User: The target is a HEPN domain-containing protein: MDLIKITPNKERARNILSMIALIEERIKLQNVEKMAALIISDYYEIIKELITAILLVDGYKTLSHKDLIDYVKEKYKEFSQHEISVLDNLRILRNRIAYEGFHIEKSHLSRNEYLFKSIIIKLRKILEEKGI
The starting binder is a nanobody: QVQLQESGGGLVQAGGSLRLSCAASGSISRILAMGWYRQAPGKLRELVAAIFKYLGNLYADSVKGRFTISRDNAKNTVYLQMNSLKAEDTAVYYCNAEVKRGYGDKEYWGQGTQVTVSS

Predicted starting complex, target first:
């Protein structure tokens, strides 16, 4: 895990939360039938940015999305191994769809959406406990 | 460690079908995703289809509706059913597995199987 130590930055973390609100609005407007892959990608972006905000408050940054997930796994025990494995699946999927056109059936989104939201709630709670 | 054994390639006429198989063995409980890539001569290797442990199936637009990826968990085998084959599907097809390790992921690749679609 390649972490860069920085001065903790709560203000940048709060700015990230403002950006996340825009992504959440985008999800509401998308057609699930046609846009399931992009909606899943948006959930990953929200989760990635929340973890980035946690690192900023903890006084770190990283150049790797994989290191973000590993940081949460190692530092925060609120997440089950199943939840961490789902995050790894999201990272892998997001990386692959960023370069080519791909299709995912909407049933896969609906099956997992509750878990994405649960993870988001846990990450927001960690930030709240840190004054964000 | 994960070992991948591919089978099912060959020569087929355009419009025909083939089924590729990829049997996984070894430390298979940590497999997060499996999939099929292909590489035609002079082209970059491209993802064709993937099956994720938790997120379902992913298909390239070029094969959507013609190819189906599936998994038999009892046999730890992933299949690629290829229907309505076209000359542009001619390539070496590689099975891939992405495996969660303690501090990292590791990819494992099969040796490849040739698919040739004649007109």
């Amino acid at each position: 895990m390649d972490l860069i130590k920085i001065t903790p930055n709560k203000e940048r973390a709060r700015n990230i939360l403002s950006m996340i609100a825009l992504i959440e609005e985008r999800i509401k407007l998308q057609n699930v039938e046609k846009m399931a892959a992009l909606i899943i990608s948006d959930y990953y972006e929200i989760i990635k940015e929340l973890i980035t905000a946690i690192l900023l408050v903890d006084g770190y940054k990283t150049l790797s999305h994989k290191d973000l997930i590993d940081y949460v796994k190692e530092k925060y025990k609120e997440f089950s191994q199943h939840e961490i494995s789902v995050l790894d699946n999201l990272r892998i999927l997001r990386n692959r769809i960023a370069y080519e056109g791909f299709h995912i059936e909407k049933s896969h989104l609906s099956r997992n959406e509750y878990l994405f939201k649960s993870i988001i709630i846990k990450l927001r709670k960690i930030l709240e406990e840190k004054g964000i | 460690q994960v070992q991948l054994q591919e089978s099912g390639g060959g020569l087929v006429q355009a419009g025909g079908s083939l089924r590729l198989s990829c049997a996984a063995s070894g430390s298979i409980s940590r497999i997060l995703a499996m999939g099929w890539y292909r590489q035609a001569p002079g082209k970059l290797r491209e993802l064709v289809a993937a099956i994720f442990k938790y997120l379902g199936n992913l298909y390239a637009d070029s094969v959507k509706g013609r190819f189906t990826i599936s998994r038999d968990n009892a046999k730890n085998t992933v299949y690629l059913q290829m229907n309505s084959l076209k000359a542009e599907d001619t390539a070496v097809y590689y099975c891939n597995a992405e495996v969660k390790r303690g501090y990292g992921d590791k990819e494992y690749w099969g040796q490849g199987t040739q698919v040739t679609v004649s007109s």
What is the site like?

Advisor: It is mostly helical, spanning target His82 to Arg96 and His108 to Phe116, with a loop around Phe102 between them. Numbering runs sequentially along each chain, without an antibody scheme. Every structure and outcome here comes from computation, not measurement.

The starting nanobody has no reliably modelled binding position. Each design makes swaps in the parent, meaning the best binder so far, and is compared with it.

User: What does F52W do in CDR2?

Advisor: It ranks lower, so Phe52 stays. Neither version settles convincingly on the target, leaving no contacts to explain the difference.

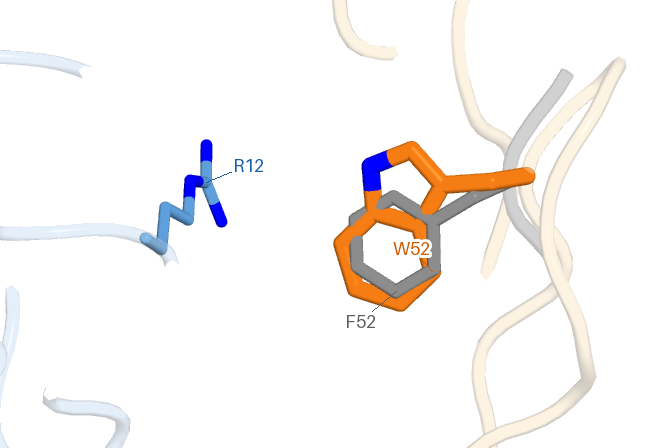
F52W near target Arg12, with the old binder laid onto the new pose; the old side chain is gray, the new one orange and the target blue. The close-ups each come from a single predicted structure, whose polar contacts are dashed; the text goes by what most predictions agree on, which may be fewer bonds.

User: And K53S, next door?

Advisor: Predicted binding is stronger, and this becomes the parent. The nanobody now adopts a defined position, with the backbone of Ser53 hydrogen-bonded to target Asn89. Replacing a long, charged side chain with a small one may let CDR2 approach the helix.

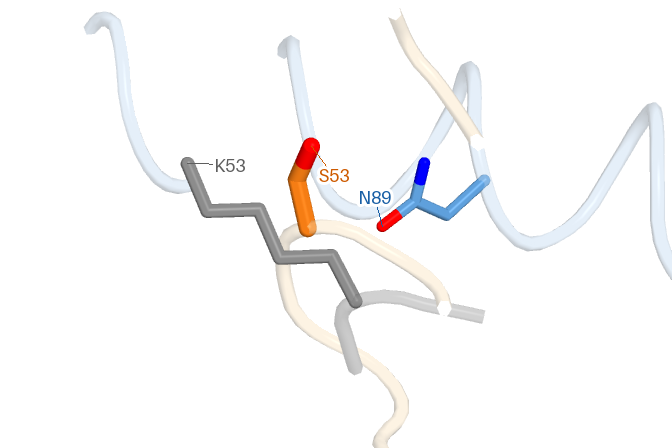
K53S with target Asn89.

User: What about Y54A?

Advisor: Predicted affinity rises sharply, and the swap is kept. Tyr54 lies against target His82, Ser85 and Val86. Alanine gives up His82 but retains the others and the backbone hydrogen bond to target Asn89. Binder Ser53 adds a hydrogen bond to Asn89, while the backbone of binder Leu55 loses one to target His108. Removing the ring plausibly seats the loop better.

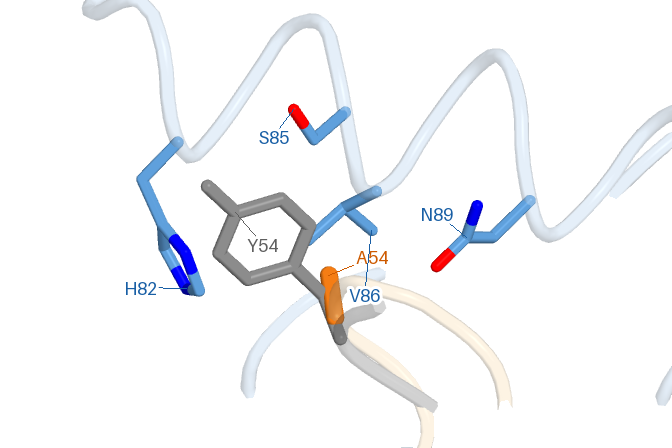
Y54A with target His82, Ser85, Val86 and Asn89.

User: How does N57I+L58I+K100V+R101T fare?

Advisor: It ranks higher, and all four swaps carry forward. In CDR2, Ile58 keeps leucine's contacts with target Phe102, Ile104 and His108 and adds Leu93, a good match for a largely hydrophobic patch. Position 57 remains peripheral.

In CDR3, Val100 forfeits lysine's salt bridges to target Asp70 and Asp88, and position 101 makes no lasting contact either way. Elsewhere, binder Tyr37 reaches target Phe102, and binder Asp105 pairs with target Lys66. No single swap can take the credit.

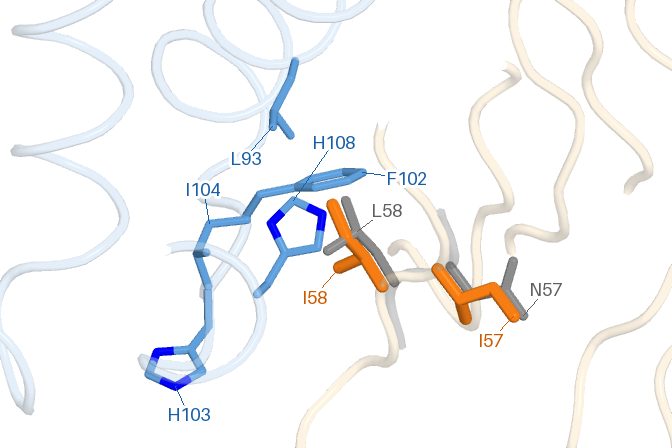
L58I and N57I with target Leu93, Phe102, His103, Ile104 and His108.

User: What comes of R30E+L32V+A54L+E98I?

Advisor: The combination is predicted to be neutral, so the parent stands. Glu30 removes a positive charge near target Lys73, and Leu54 adds contact with target His82 and Asn89. However, Val32 loses leucine's backbone hydrogen bond to Asn89, and Ile98 loses glutamate's salt bridge to target Arg96. Gains and losses may cancel.

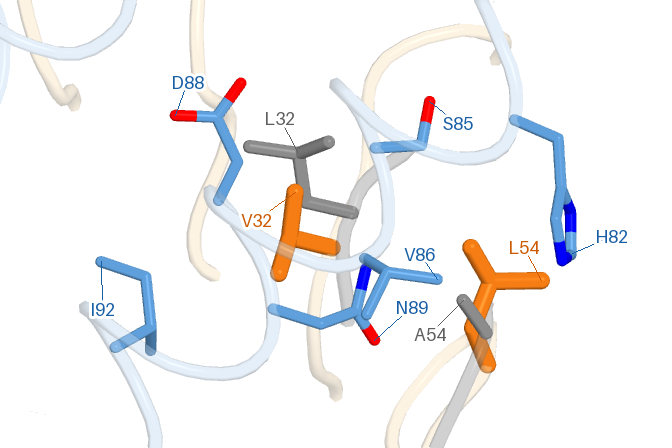
A54L and L32V with target His82, Ser85, Val86, Asp88, Asn89 and Ile92.

User: And L55E+I58L?

Advisor: Predicted binding is much weaker, and the model can no longer place the binder reliably. The parent's Leu55 nestles among target Asn89, Leu90, Asn112 and Phe116, its backbone hydrogen-bonded to Asn89, His108 and Asn112. Burying a charge there is the likelier problem, since earlier parents dock with Leu58, but the swaps are not separated.

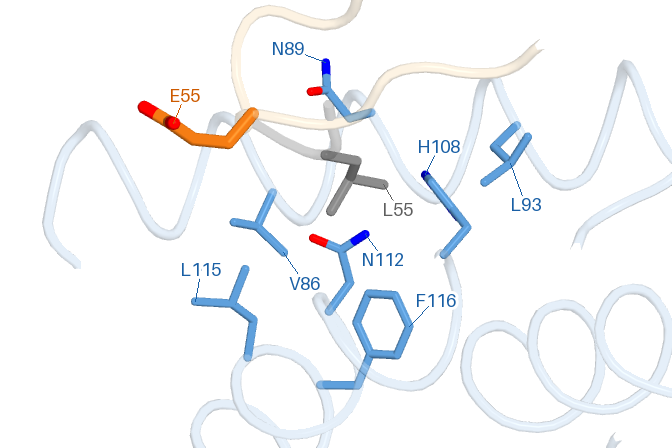
L55E laid onto the parent's pose, with target Val86, Asn89, Leu93, His108, Asn112, Leu115 and Phe116.

User: What happens with F52L+S53A+I57V+D105L?

Advisor: This design ranks far lower. The binder shifts, and none of the new residues holds a consistent contact. Gone are the fit of Phe52 against target Asn89, Ile92 and Leu93, the hydrogen bonds from Ser53 to Asn89, and the salt bridges from Asp105 to target Lys66 and Arg91. Any of these losses could contribute.

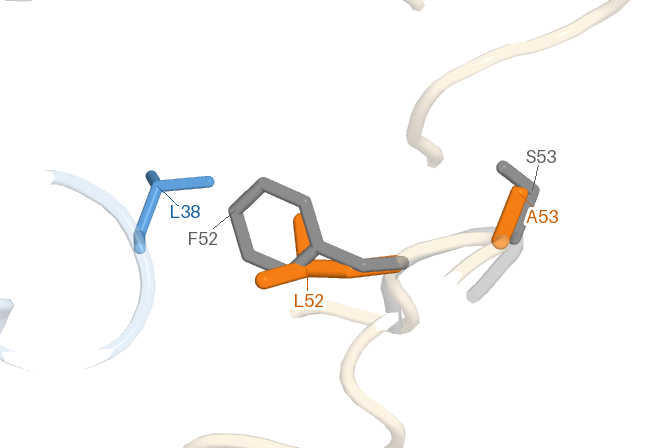
F52L and S53A near target Leu38, with the old binder laid onto the new pose.

User: What about L55F alone?

Advisor: Predicted affinity falls steeply. Phenylalanine keeps leucine's neighbors and also presses on target Leu93 and His108, but the backbone hydrogen bonds to target His108 and Asn112 disappear. The ring probably pushes the loop out of position, so touching more residues need not mean fitting better.

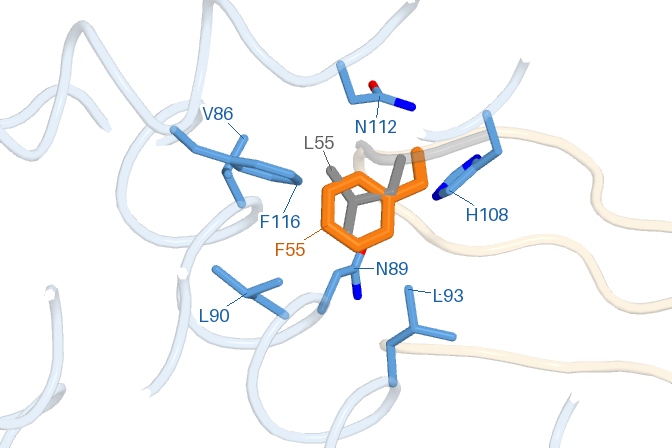
L55F with target Val86, Asn89, Leu90, Leu93, His108, Asn112 and Phe116.

User: How does L32R do in CDR1?

Advisor: It is predicted to be strongly deleterious, with no dependable binding position left. Leu32 rests on target Asp88 and Ile92, its backbone hydrogen-bonded to target Asn89. Arginine might in principle pair with Asp88, but seems too long or too polar for this spot.

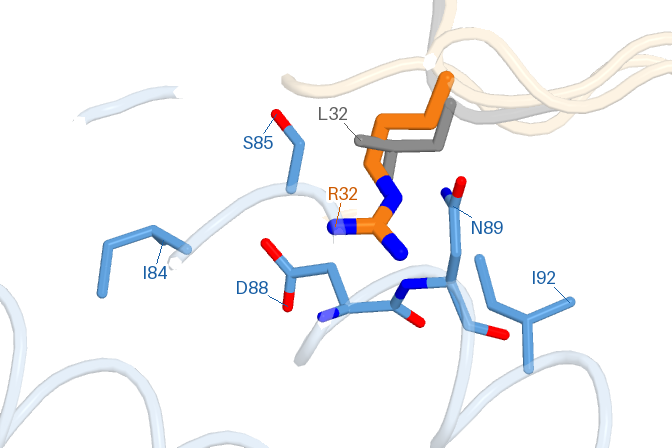
L32R laid onto the parent's pose, with target Ile84, Ser85, Asp88, Asn89 and Ile92.

User: And L32A?

Advisor: That ranks better and becomes the parent. Alanine only grazes target Asn89 and Ile92, yet CDR3 rearranges: binder Val100 meets target Asp88, and the backbone of binder Thr101 hydrogen-bonds to target Lys66, which binder Asp105 releases. A small residue here may make room for the neighboring loop.

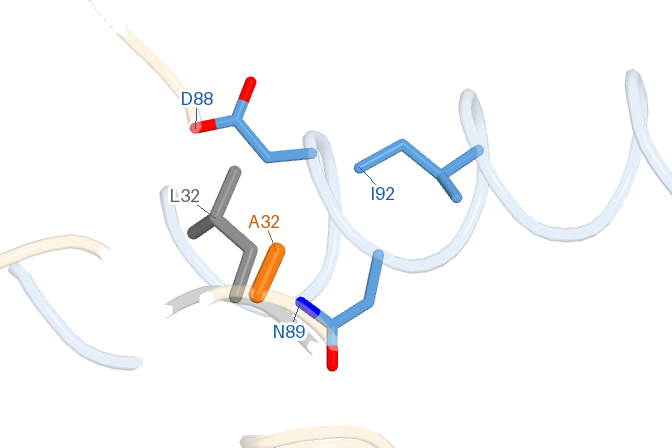
L32A with target Asp88, Asn89 and Ile92.

User: What does L55Y+I58Y+E98P+D105N do?

Advisor: It ranks far worse, and its placement becomes uncertain. Large rings replace the well-fitted Leu55 and Ile58, while Glu98 and Asp105 lose the charges that pair with target Arg96 and Arg91. Proline also restricts the backbone. Tyr55 is suspect given the phenylalanine result, but the cause is not isolated.

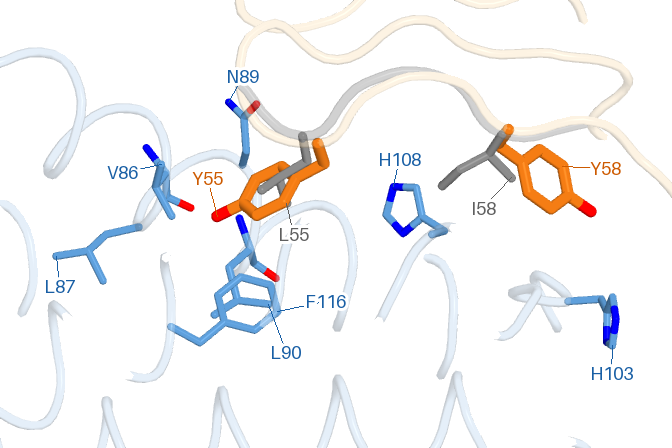
L55Y and I58Y laid onto the parent's pose, with target Val86, Leu87, Asn89, Leu90, His103, His108 and Phe116.

User: And A33V+E98I?

Advisor: The pair is predicted to be beneficial and is carried forward. Val33 adds a light touch on target Ile92. Ile98 retains glutamate's contact with Ile92 and lies against target Arg96 instead of forming a salt bridge. Binder Glu107 takes over that pairing, and binder Tyr37 gains a hydrogen bond and packing with Arg96.

The arginine thus seems to gain nonpolar cover while keeping a charged partner. E98I also appears in the earlier neutral combination, so its own share is unclear.

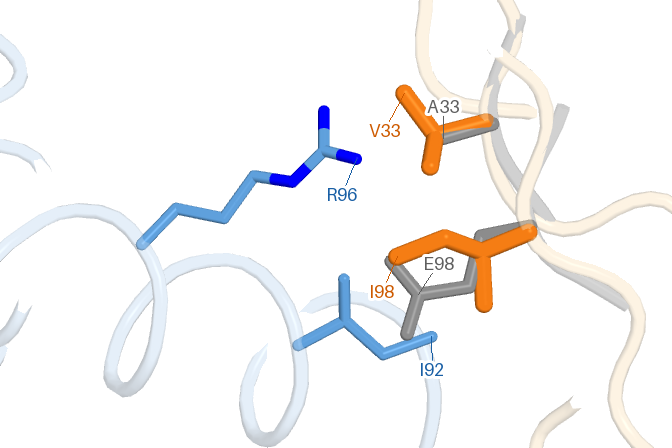
E98I and A33V with target Ile92 and Arg96.

User: What about I57V by itself?

Advisor: Predicted affinity is about level, and Ile57 stays. Both side chains merely brush target His108 and Arg111, so one methyl group probably matters little. A new backbone hydrogen bond from binder Ala32 to target Asn89 brings no clear benefit.

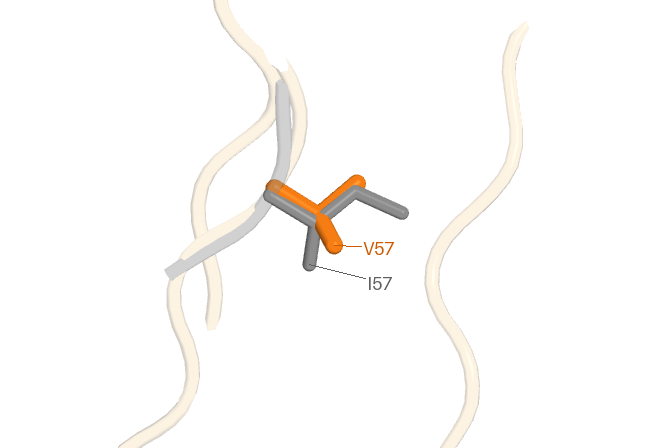
I57V, with no target residue close enough to be drawn.

User: How does A32G+E107D compare?

Advisor: Predicted binding is weaker. Gly32 loses alanine's slight contact with target Ile92. Asp107 still forms the salt bridge to target Arg96, but binder Tyr37 and Asn96 both let go of that arginine. The shorter acid may reposition it, or glycine may loosen CDR1; this design cannot distinguish the two.

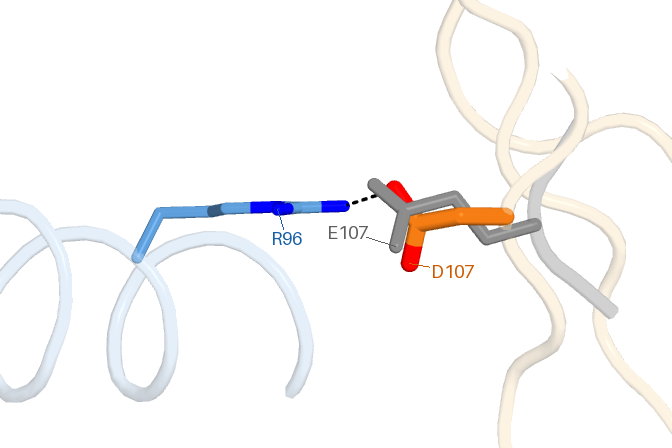
E107D with target Arg96.

User: And R30E on its own?

Advisor: It ranks about the same, so Arg30 remains. Arginine forms a salt bridge with target Asp88 but sits near the like-charged target Lys73. Glutamate drops both interactions and only skims Lys73, plausibly an even trade.

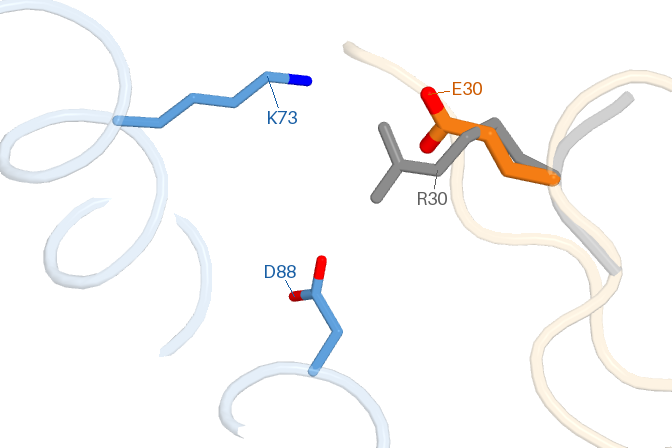
R30E with target Lys73 and Asp88.

User: What does I98Y do?

Advisor: It is predicted to be neutral and is not kept. Tyrosine still touches target Ile92, and binder Val33 sits more firmly there, but both position 98 and binder Tyr37 lose contact with target Arg96. Those particular contacts appear replaceable.

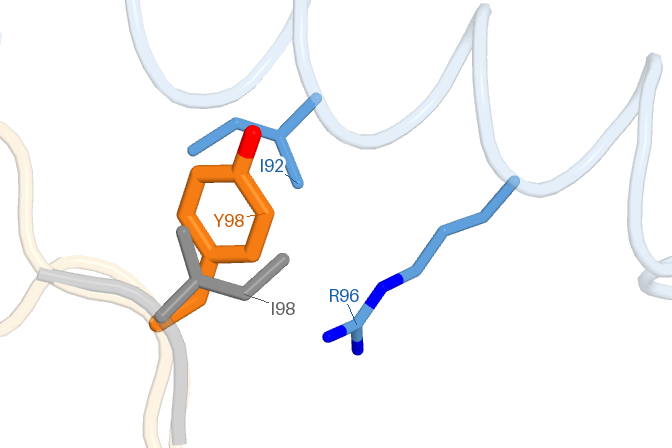
I98Y with target Ile92 and Arg96.

User: Which design is best overall?

Advisor: The one reached with A33V+E98I. It ranks far above the start, has a confidently modelled interface, and carries L32A+A33V+K53S+Y54A+N57I+L58I+E98I+K100V+R101T.

Its sequence is: QVQLQESGGGLVQAGGSLRLSCAASGSISRIAVMGWYRQAPGKLRELVAAIFSALGIIYADSVKGRFTISRDNAKNTVYLQMNSLKAEDTAVYYCNAIVVTGYGDKEYWGQGTQVTVSS

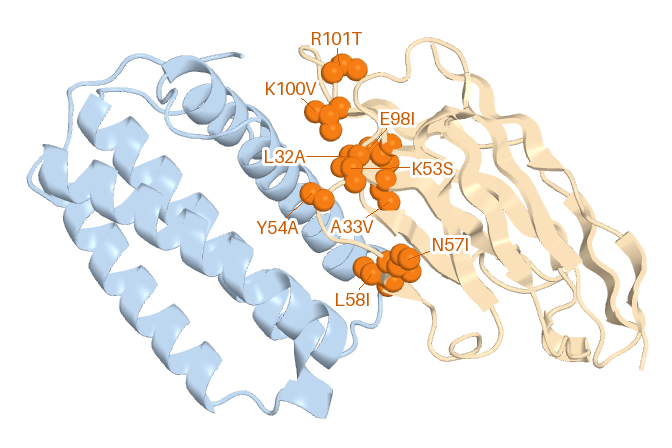
The whole final complex, with the target pale blue, the binder pale orange and side chains that differ from the start as orange spheres.

User: So what does this target want from a binder?

Advisor: The predictions favor a close-fitting CDR2, with the backbone of positions 53 to 55 hydrogen-bonded to target Asn89. Serine at 53 and alanine at 54 suit that approach, and leucine at 55 fits beside target Leu90 and Phe116. Binder Phe52 and Ile58 cover the hydrophobic surface from target Ile92 and Leu93 to Phe102 and Ile104, though their individual contributions are less certain.

Around this core, the predictions favor alanine at binder position 32. The best design also has nonpolar residues at 33 and 98 near target Ile92, framework Tyr37 against target Arg96 and Phe102, and the acids Asp105 and Glu107 facing target Arg91 and Arg96. Binder positions 30, 57 and 98 tolerate some variation.

The clearest things to avoid are lysine at 53, tyrosine at 54, an aromatic ring or probably a charge at 55, and arginine at 32. At this site, the predictions reward side chains compact enough to let the binder's backbone reach the helices.